Biochemist: The target is a bacterial DUF1810 domain-containing protein. All the structures here, and every statement about binding, come from a structure prediction model; nothing has been measured at the bench.
Target sequence: MEKFYSKEKQQKYSVIGIEFEEIPLQRFIAGHSGGIPLCSGYETALDEIRAGFKSSHWIWYIFPQLKGLTSDTVTEYYALDGRKEAEEFLNHEILGKRLAEISSALLGLENSDPVSVFGLVDAYKIRSCMTLFSEISDNDVFDRVLEKFCMGTKDEKTLEILR
Starting nanobody, the first parent sequence: QVQLVESGGGSVQPGESLRLSCQASGRISDFLFMAWYRQAPGKQRELVARIWPGGITIYGDSAWGRFTISRDNTRNTVYLQMTSLNVEDTAVYYCNGLSFDSSDIGSLLDYWGRGTQVTVSS

Structure prediction before any mutation:
């Protein structure tokens, strides 16, 4: 069994090797607050979406996706642990409300090209996020974003994990 | 390369208080979060408390109501104020921090201190 304190040299760790305690929604609240270094909070994210162009870092805690879609450590730190945590996020009085609000802001754009709004990598994250919440929510805003930006095409890997 | 150094451990009697400190060699404001863990003999490591920027905190079940995590960005120090200590609080307490890799925002860096011993005995 490996000891907790550092080895002889510092090493980068994958998120898989880092234990995150229950009550993980605080990681999203912290992101929304604007205090995370190198990143922006919810109000800035909403302003950028309304302006039609994402120009700072915030995708992971504003539009989360399920665990298991990528190997990127930051994305997996914020990824939702299955249907149960996704439902907790959606039903959270702040996080769920804001997800619906910023998704509605996307519908207000004249632009329907997700790459021009988000860039290629984050456009994929949007499809994964909208797919997830369209499957677990009665709010049709998520399906409408998929229709507008993704030609109604869902992320099959997300659907597979939800089965 | 950041180092975390714990201090303030020691031997106390049940009911007493103790404050642990974790000094970082870099800026703690650059961390995604800071945390305290503990490991008692024969037990698995458990979270005691975690703090994010902006003062958002969580506590493990054993610490709730008795312990307080706090941070001082100007001193680059994270504290754990422990009150109403009992024999079950005897453990090595570890400081932990998680930060973005500034050269690759897609990567995280995980830092651990060597720990400080807390012993509660009558």
């Amino acid at each position: 069994m490996e000891k907790f304190y550092s080895k002889e040299k510092q090493q980068k760790y994958s998120v898989i090797g880092i234990e995150f305690e229950e009550i993980p929604l605080q990681r999203f609240i912290a992101g929304h607050s604007g205090g995370i270094p190198l990143c922006s909070g919810y109000e800035t994210a909403l302003d950028e979406i309304r302006a039609g162009f994402k120009s700072s870092h915030w995708i992971w805690y504003i539009f989360p996706q399920l665990k298991g879609l990528t190997s990127d450590t930051v994305t997996e730190y914020y990824a939702l642990d299955g249907r149960k945590e996704a439902e907790e996020f959606l039903n959270h009085e702040i996080l769920g409300k804001r997800l619906a609000e910023i998704s509605s802001a996307l519908l207000g754009l004249e632009n329907s090209d997700p790459v021009s709004v988000f860039g290629l990598v984050d456009a994929y994250k949007i499809r994964s996020c909208m797919t997830l919440f369209s499957e677990i929510s009665d709010n049709d805003v998520f399906d409408r974003v998929l229709e507008k930006f993704c030609m109604g095409t869902k992320d099959e890997k997300t659907l597979e994990i939800l089965r | 390369q950041v180092q975390l150094v714990e201090s303030g451990g020691g031997s106390v009697q049940p009911g007493e208080s103790l404050r642990l400190s974790c000094q970082a060699s870099g800026r703690i404001s650059d961390f995604l979060f800071m945390a305290w863990y503990r490991q008692a003999p024969g037990k698995q490591r458990e979270l005691v408390a975690r703090i994010w920027p902006g003062g958002i905190t969580i506590y493990g079940d054993s610490a709730w109501g008795r312990f307080t995590i706090s941070r001082d960005n100007t001193r680059n120090t994270v504290y754990l104020q422990m009150t109403s200590l009992n024999v079950e609080d005897t453990a090595v307490y570890y400081c932990n921090g998680l930060s973005f890799d500034s050269s690759d925002i897609g990567s995280l860096l995980d830092y651990w201190g060597r720990g400080t011993q807390v012993t509660v005995s009558s």
Hypothetically, would L32I be predicted to make this binder worse at binding the target, or better? Leu32 sits in CDR1 and packs against the target's Ile36 and Tyr77.

Structural biologist: Better, by prediction. Ile32 keeps both contacts, with the binder settling into a slightly different pose. The two side chains are equally greasy and differ only in shape, so the branched one may simply fit better, though the contacts don't prove it. L32I joins the parent sequence.

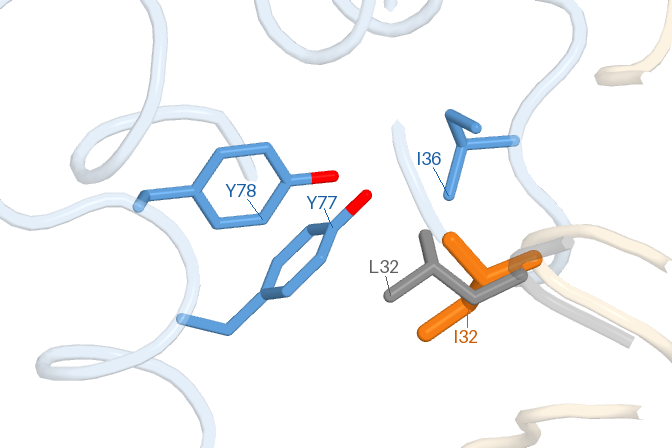
L32I in close-up, with the old side chain in gray, the new one in orange and the target's Ile36, Tyr77 and Tyr78 in blue. Throughout, dashed lines are the polar contacts of just the one model drawn; only those that persist from model to model count as bonds in the text.

Biochemist: Up, down, or flat: how is the W52M + L108Y mutant predicted to affect binding? Trp52, in CDR2, packs on the target's Gln26, Arg27 and Ala30 and hydrogen-bonds to its Tyr77. Leu108, in CDR3, packs on the target's Thr73, Val74 and Tyr77, and its backbone hydrogen-bonds to Thr73.

Structural biologist: Down, and by a large predicted margin. The model can't place this mutant reliably, so there are no new contacts to read. Met52 gives up a broad aromatic ring, and Tyr108 brings a bulkier, more polar group to a greasy spot. Either could be responsible; the pair doesn't tell us which. The parent sequence stays as it was.

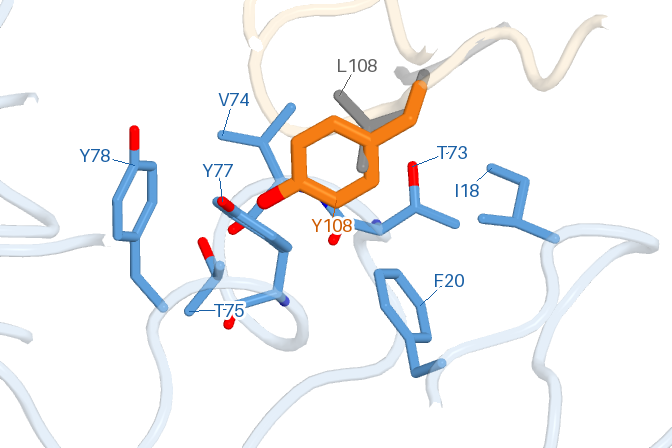
L108Y, laid onto the earlier design's pose, beside the target's Ile18, Phe20, Thr73, Val74, Thr75, Tyr77 and Tyr78.

Biochemist: True or false: the T57H + I105V mutant is predicted to bind the target less tightly than the parent sequence. The binder's Thr57, in CDR2, only grazes the target's Gln26. Ile105, in CDR3, packs on the target's His57 and Trp60.

Structural biologist: True, it is predicted to bind less tightly. The binder's new His57 finds no lasting partner. Val105 still reaches the target's His57 and Trp60, but it is a smaller side chain and may fill the space less well. Nearby, Gly106 loses a backbone hydrogen bond with the target's Val74, and Leu108 loses its packing on Tyr77. Which change matters more is open, and neither is kept.

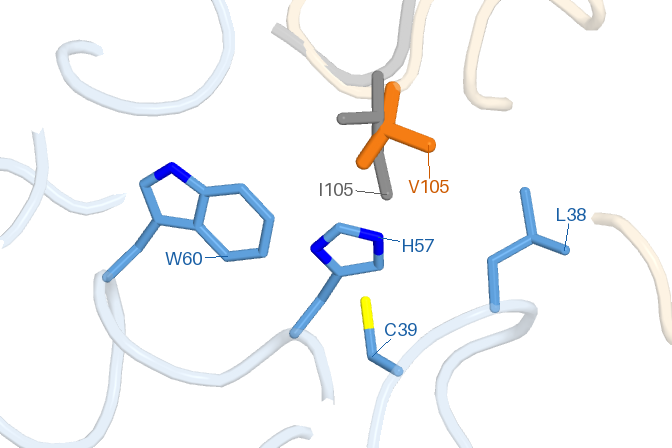
I105V beside the target's Leu38, Cys39, His57 and Trp60.

Biochemist: Classify the I56A mutant as predicted affinity-enhancing, affinity-reducing, or neutral. Ile56, in CDR2, packs on Gln26, Ile29 and Ala30, all on one helix of the target.

Structural biologist: Affinity-reducing, and strongly so by prediction. The model no longer settles on a trustworthy pose. Ala is a small stub where Ile was a full greasy side chain, so the likely cause is lost packing against that helix. Ile56 stays.

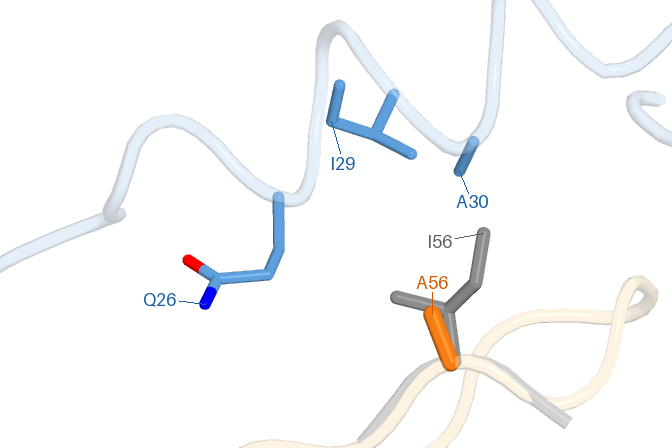
I56A, laid onto the earlier design's pose, beside the target's Gln26, Ile29 and Ala30.

Biochemist: Does R50K make this binder stickier to the target, as predicted? Arg50 is in CDR2 and makes only slight contact with the target's Glu22 and Pro24.

Structural biologist: No, about equally sticky by prediction. Lys50 has no stable contact with the target, and the pose moves a little. The positive charge is preserved and the original contact was marginal, so little was probably at stake. The parent sequence keeps Arg50.

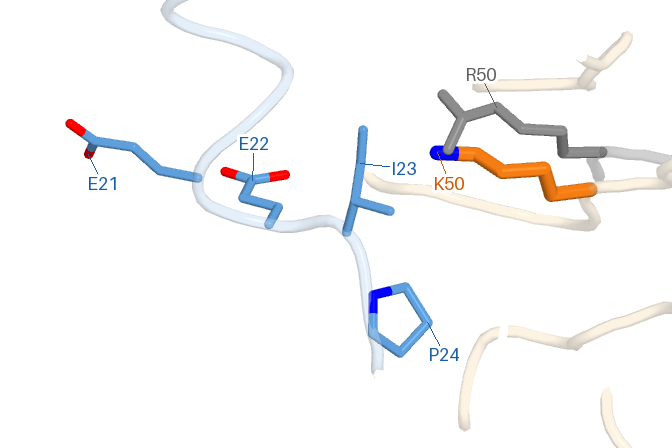
R50K beside the target's Glu21, Glu22, Ile23 and Pro24.

Biochemist: Hypothetically, would F31V be predicted to make binding worse or better? Phe31, in CDR1, just brushes the target's Pro37.

Structural biologist: Worse, with a large predicted drop. The model loses confidence in where the binder sits. So slight a contact doesn't explain so large an effect. Phe31 may matter more to the shape of its own loop than to the target, but that is a guess. It remains Phe.

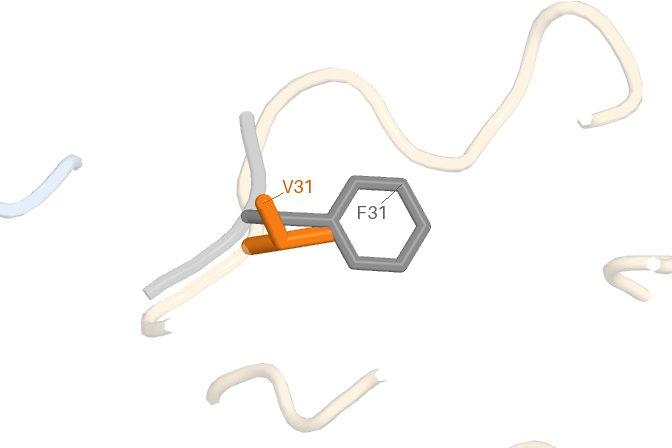
F31V in close-up, with no target residue near enough to be drawn.

Biochemist: Up, down, or flat: what is the predicted effect of S107E on binding? Ser107, in CDR3, lightly touches the target's Thr73 and Val74.

Structural biologist: Up, by prediction. Glu107 forms a salt bridge with the target's Lys9 and a hydrogen bond to its Thr73, while the pose shifts. A longer, negatively charged side chain can reach partners that Ser couldn't, which may account for the gain. S107E is carried forward alongside L32I.

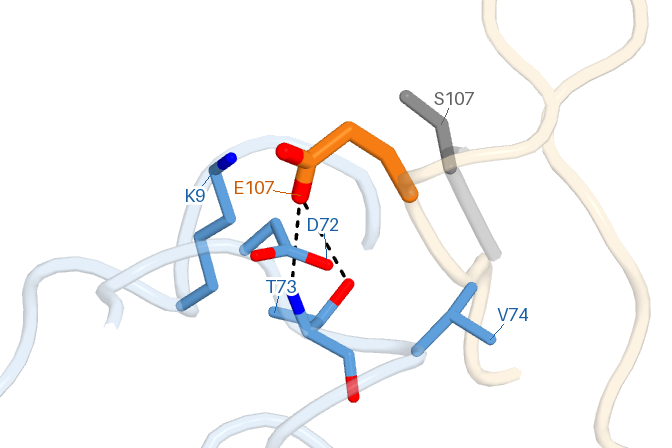
S107E beside the target's Lys9, Asp72, Thr73 and Val74.

Biochemist: True or false: the F33D mutant is predicted to bind less tightly than the parent sequence. Phe33, in CDR1, packs on the target's Tyr77.

Structural biologist: False; it is predicted to bind more tightly. Asp33 swaps that packing for a hydrogen bond to the same Tyr77, and after a shift in pose the neighboring Ile32 packs on Tyr77 as well. Tyr can be both greasy and polar toward a partner, so a small polar group here plausibly leaves room for Ile32. F33D joins the parent sequence.

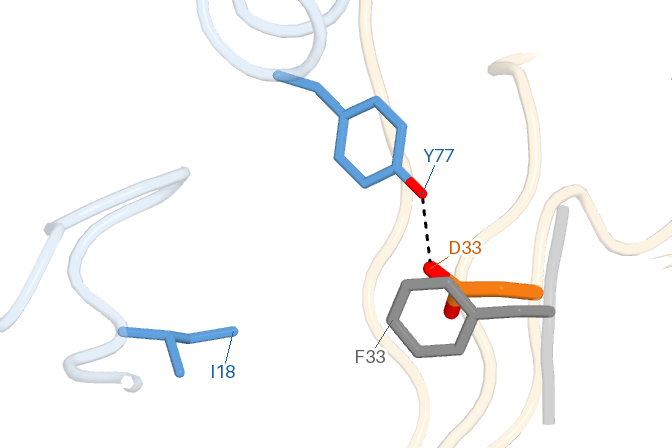
F33D beside the target's Ile18 and Tyr77.

Biochemist: Classify W52F as predicted affinity-enhancing, affinity-reducing, or neutral. Trp52 still packs on the target's Gln26, Arg27 and Ala30 and hydrogen-bonds to Tyr77.

Structural biologist: Affinity-reducing, by a large predicted margin. Phe52 keeps all three packing contacts but loses the hydrogen bond, since its ring has no polar group to make one. Elsewhere Ile32 gains contact with the target's Pro37, while Glu107 loses its hydrogen bond to the backbone of Thr73. The likely lesson is that an aromatic ring alone isn't enough here. Trp52 stays.

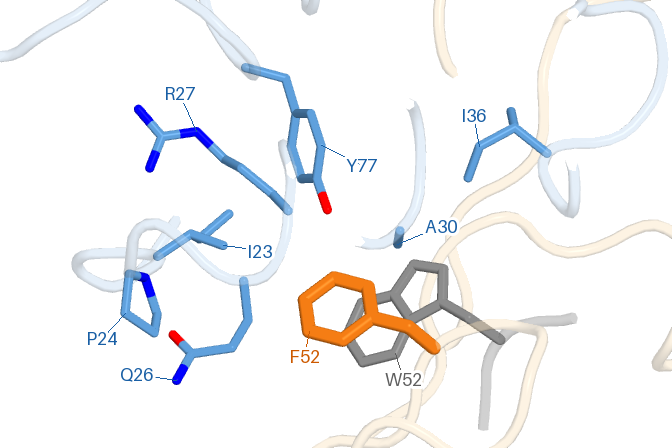
W52F beside the target's Ile23, Pro24, Gln26, Arg27, Ala30, Ile36 and Tyr77.

Biochemist: Does F31L + I32H make this binder stickier, as predicted? Phe31 brushes the target's Pro37, and Ile32 packs on its Ile36 and Tyr77.

Structural biologist: No, less sticky by prediction. Leu31 still only brushes Pro37. His32 keeps the old contacts and adds packing and a hydrogen bond with the target's Tyr78. Yet Pro53 loses its contact with Gly35, and Leu108 its packing on Thr73. A polar ring may suit the greasy patch around Ile36 poorly, but the two changes can't be separated. Both are dropped.

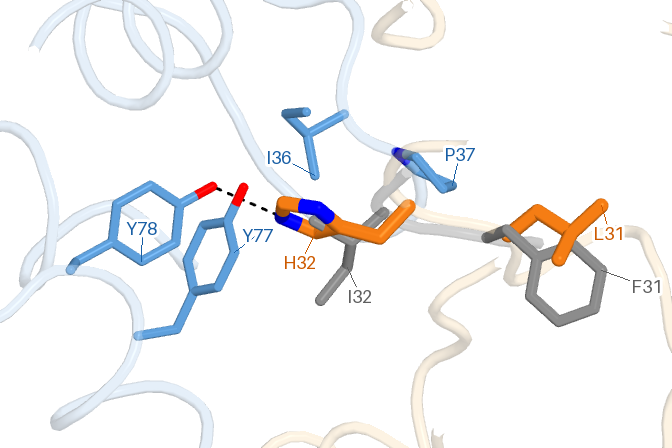
F31L + I32H beside the target's Ile36, Pro37, Tyr77 and Tyr78.

Biochemist: Hypothetically, would I32G be predicted to make binding worse or better? It removes the side chain that packs on the target's Ile36 and Tyr77.

Structural biologist: Worse, and the predicted loss is large. Gly32 has only faint contact with the target's Ile36 and Pro37. Phe100 picks up Trp60 and Ile105 picks up Leu38, but Glu107 loses both Asp72 and its hydrogen bond to the backbone of Thr73. The missing greasy side chain is the probable cause, and the new contacts don't make up for it. Ile32 is retained.

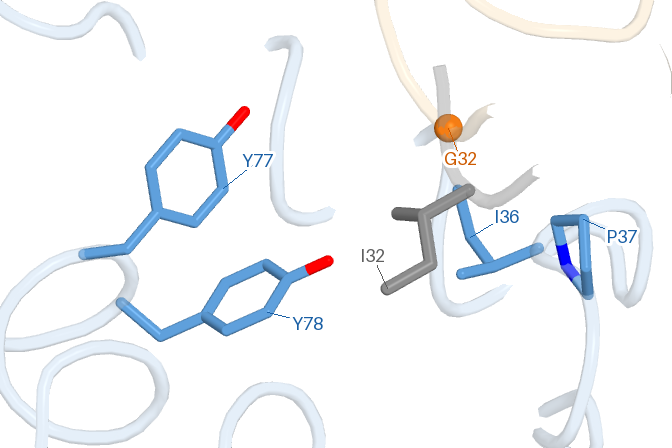
I32G beside the target's Ile36, Pro37, Tyr77 and Tyr78.

Biochemist: Up, down, or flat: how is I32Y + W52V predicted to affect binding? Ile32 packs on the target's Ile36 and Tyr77; Trp52 packs on Gln26, Arg27 and Ala30 and hydrogen-bonds to Tyr77.

Structural biologist: Down, by a large predicted margin, with no dependable pose. Val52 has neither the ring nor the hydrogen-bonding group of Trp, which would fit the earlier loss with W52F. Tyr32 may also be harmful, but this pair can't show it. The parent sequence is unchanged.

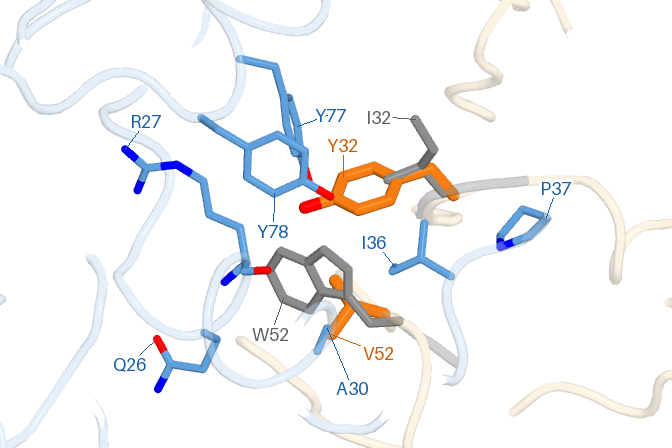
I32Y + W52V, laid onto the earlier design's pose, beside the target's Gln26, Arg27, Ala30, Ile36, Pro37, Tyr77 and Tyr78.

Biochemist: True or false: P53A + F100P is predicted to bind less tightly than the parent sequence. Pro53, in CDR2, packs on the target's Gly35. Phe100, in CDR3, packs on Ile36, Cys39 and Val74.

Structural biologist: True, it is predicted to bind far less tightly, and the model can't say where the binder would sit. Pro100 lacks the large aromatic ring that filled this greasy spot, a likely contributor, though P53A can't be ruled out. Neither change is kept.

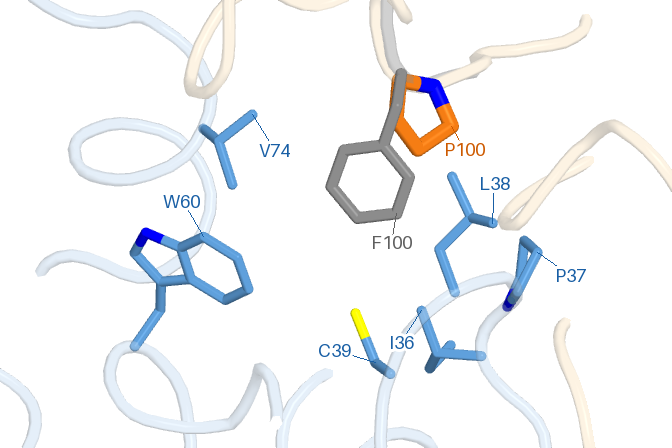
F100P, laid onto the earlier design's pose, beside the target's Ile36, Pro37, Leu38, Cys39, Trp60 and Val74.

Biochemist: Classify I58A + G106E as predicted affinity-enhancing, affinity-reducing, or neutral. Ile58, in CDR2, packs on the target's Pro24 and Gln26. Gly106, in CDR3, pairs backbone to backbone with Thr73 and Val74.

Structural biologist: Affinity-enhancing, by prediction. Ala58 keeps only a trace of its old contacts. Glu106 retains the backbone pairing and adds a salt bridge with the target's Lys125, hydrogen bonds to Trp60 and Thr75, and packing on Trp60 and Asp72. It also lies near Asp72 and Asp122, which share its negative charge. The attraction to Lys125 probably outweighs that, but the changes were made together, so the credit isn't settled. Both enter the parent sequence.

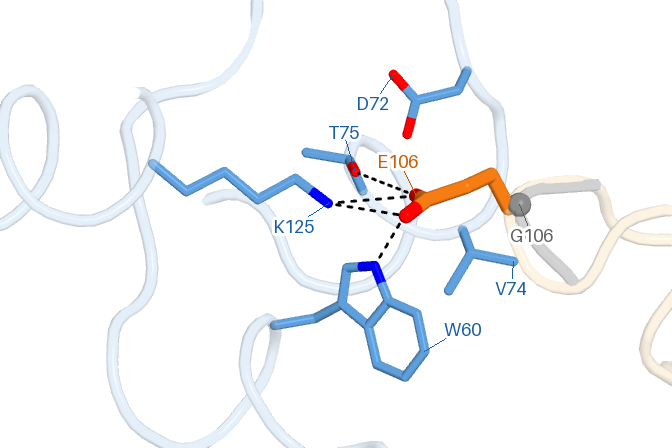
G106E beside the target's Trp60, Asp72, Val74, Thr75 and Lys125.

Biochemist: Does F100Y make this binder stickier to the target, as predicted? Phe100 packs on the target's Ile36, Cys39 and Val74.

Structural biologist: No, less sticky by prediction. Tyr100 touches the same three residues, and Asp33 even gains packing on Tyr77. The added hydroxyl is polar and gains no listed hydrogen bond in these greasy surroundings, which may be the cost. Phe100 stays.

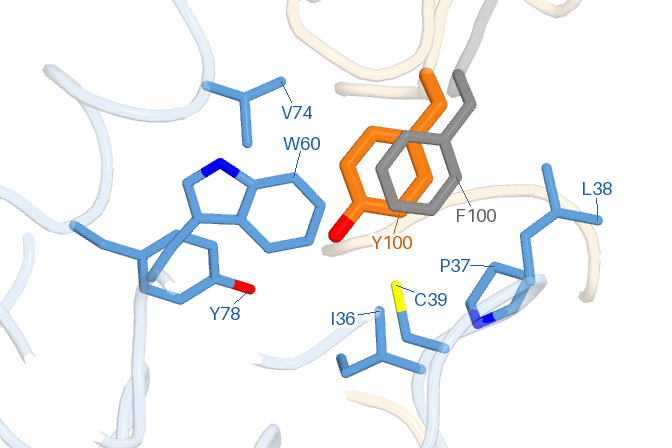
F100Y beside the target's Ile36, Pro37, Leu38, Cys39, Trp60, Val74 and Tyr78.

Biochemist: Hypothetically, would E107T be predicted to make binding worse or better? In the current parent sequence, Glu107 packs on the target's Asp72 and hydrogen-bonds to Thr73; its salt bridge with Lys9 is no longer seen.

Structural biologist: Neither; the prediction is about equal. Thr107 makes only light contact with the target's Thr73 and Val74. With Lys9 out of the picture and like-charged Asp72 close by, Glu may have little advantage left. Glu107 remains, but it doesn't look essential.

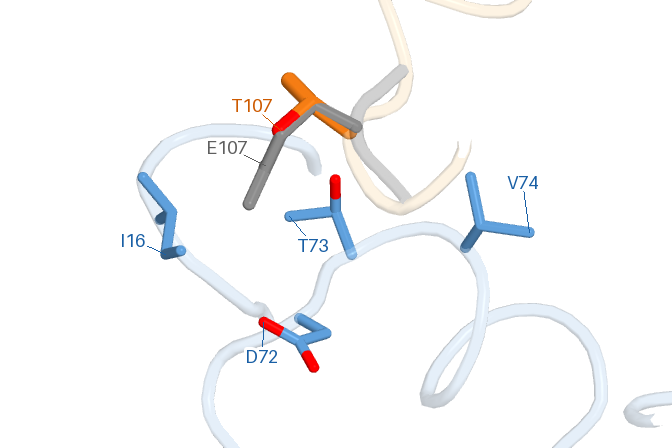
E107T beside the target's Ile16, Asp72, Thr73 and Val74.

Biochemist: Up, down, or flat: what is the predicted effect of P53Y? Pro53 packs on the target's Gly35 and Ile36.

Structural biologist: Down, by prediction. Tyr53 keeps both contacts and adds Pro37, yet the mutant ranks lower. The larger side chain may crowd this loop, but the contacts alone don't explain the loss. Pro53 stays.

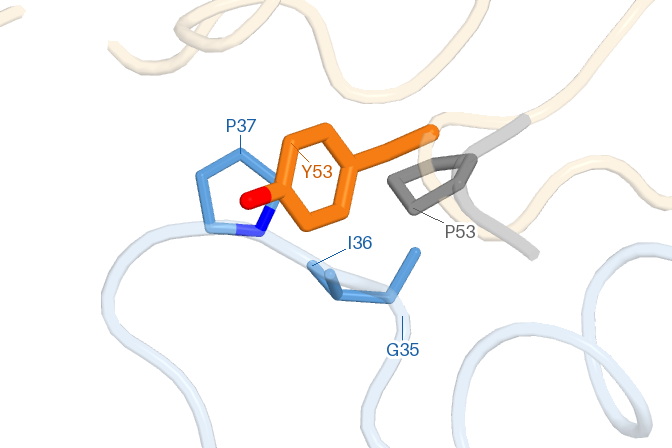
P53Y beside the target's Gly35, Ile36 and Pro37.

Biochemist: Which sequence is the best overall?

Structural biologist: The I58A + G106E mutant, which also carries L32I, F33D and S107E. It is predicted to bind far better than the starting nanobody.
Best sequence: QVQLVESGGGSVQPGESLRLSCQASGRISDFIDMAWYRQAPGKQRELVARIWPGGITAYGDSAWGRFTISRDNTRNTVYLQMTSLNVEDTAVYYCNGLSFDSSDIEELLDYWGRGTQVTVSS

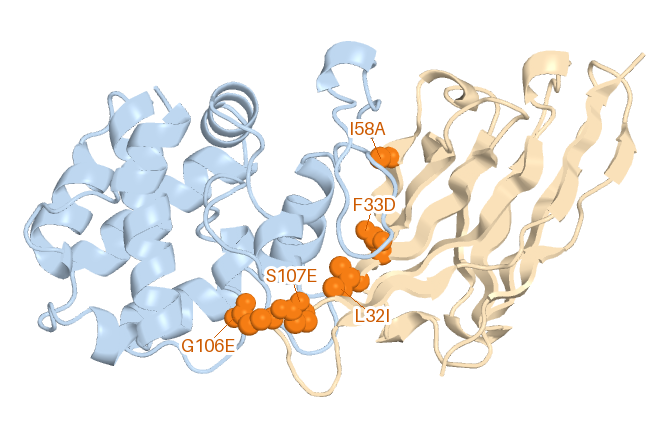
The whole final complex, with the target in pale blue, the binder in pale orange and the side chains that differ from the start as orange spheres.

Biochemist: So what does this target want from a binder?

Structural biologist: The predictions favor a greasy core with polar contacts around it. In CDR2, Trp52 should stay: even Phe is predicted to cost a lot. Ile56 needs its bulk against the target's helix, and Pro53 is better than Tyr. In CDR1, position 32 wants a branched, greasy side chain for Ile36 and Tyr77; Ile beats Leu, and Gly does badly. Asp33 suits Tyr77 better than Phe does. Phe31 should be left alone, although its contacts don't say why.

In CDR3, Phe100 should remain a plain aromatic ring, since Tyr is predicted to be weaker. Glu106 looks well placed for Lys125, Trp60 and Thr75, with the caveat that it arrived together with I58A. Position 107 is tolerant: Glu improves on Ser, but Thr later does as well as Glu. Ile105 and Leu108 are best kept, though their replacements were only tried in pairs. Arg50 can become Lys at no predicted cost.

What to avoid is trimming the greasy side chains at 32 and 56, or judging a change by its number of contacts: P53Y gains one and is still predicted to bind less well.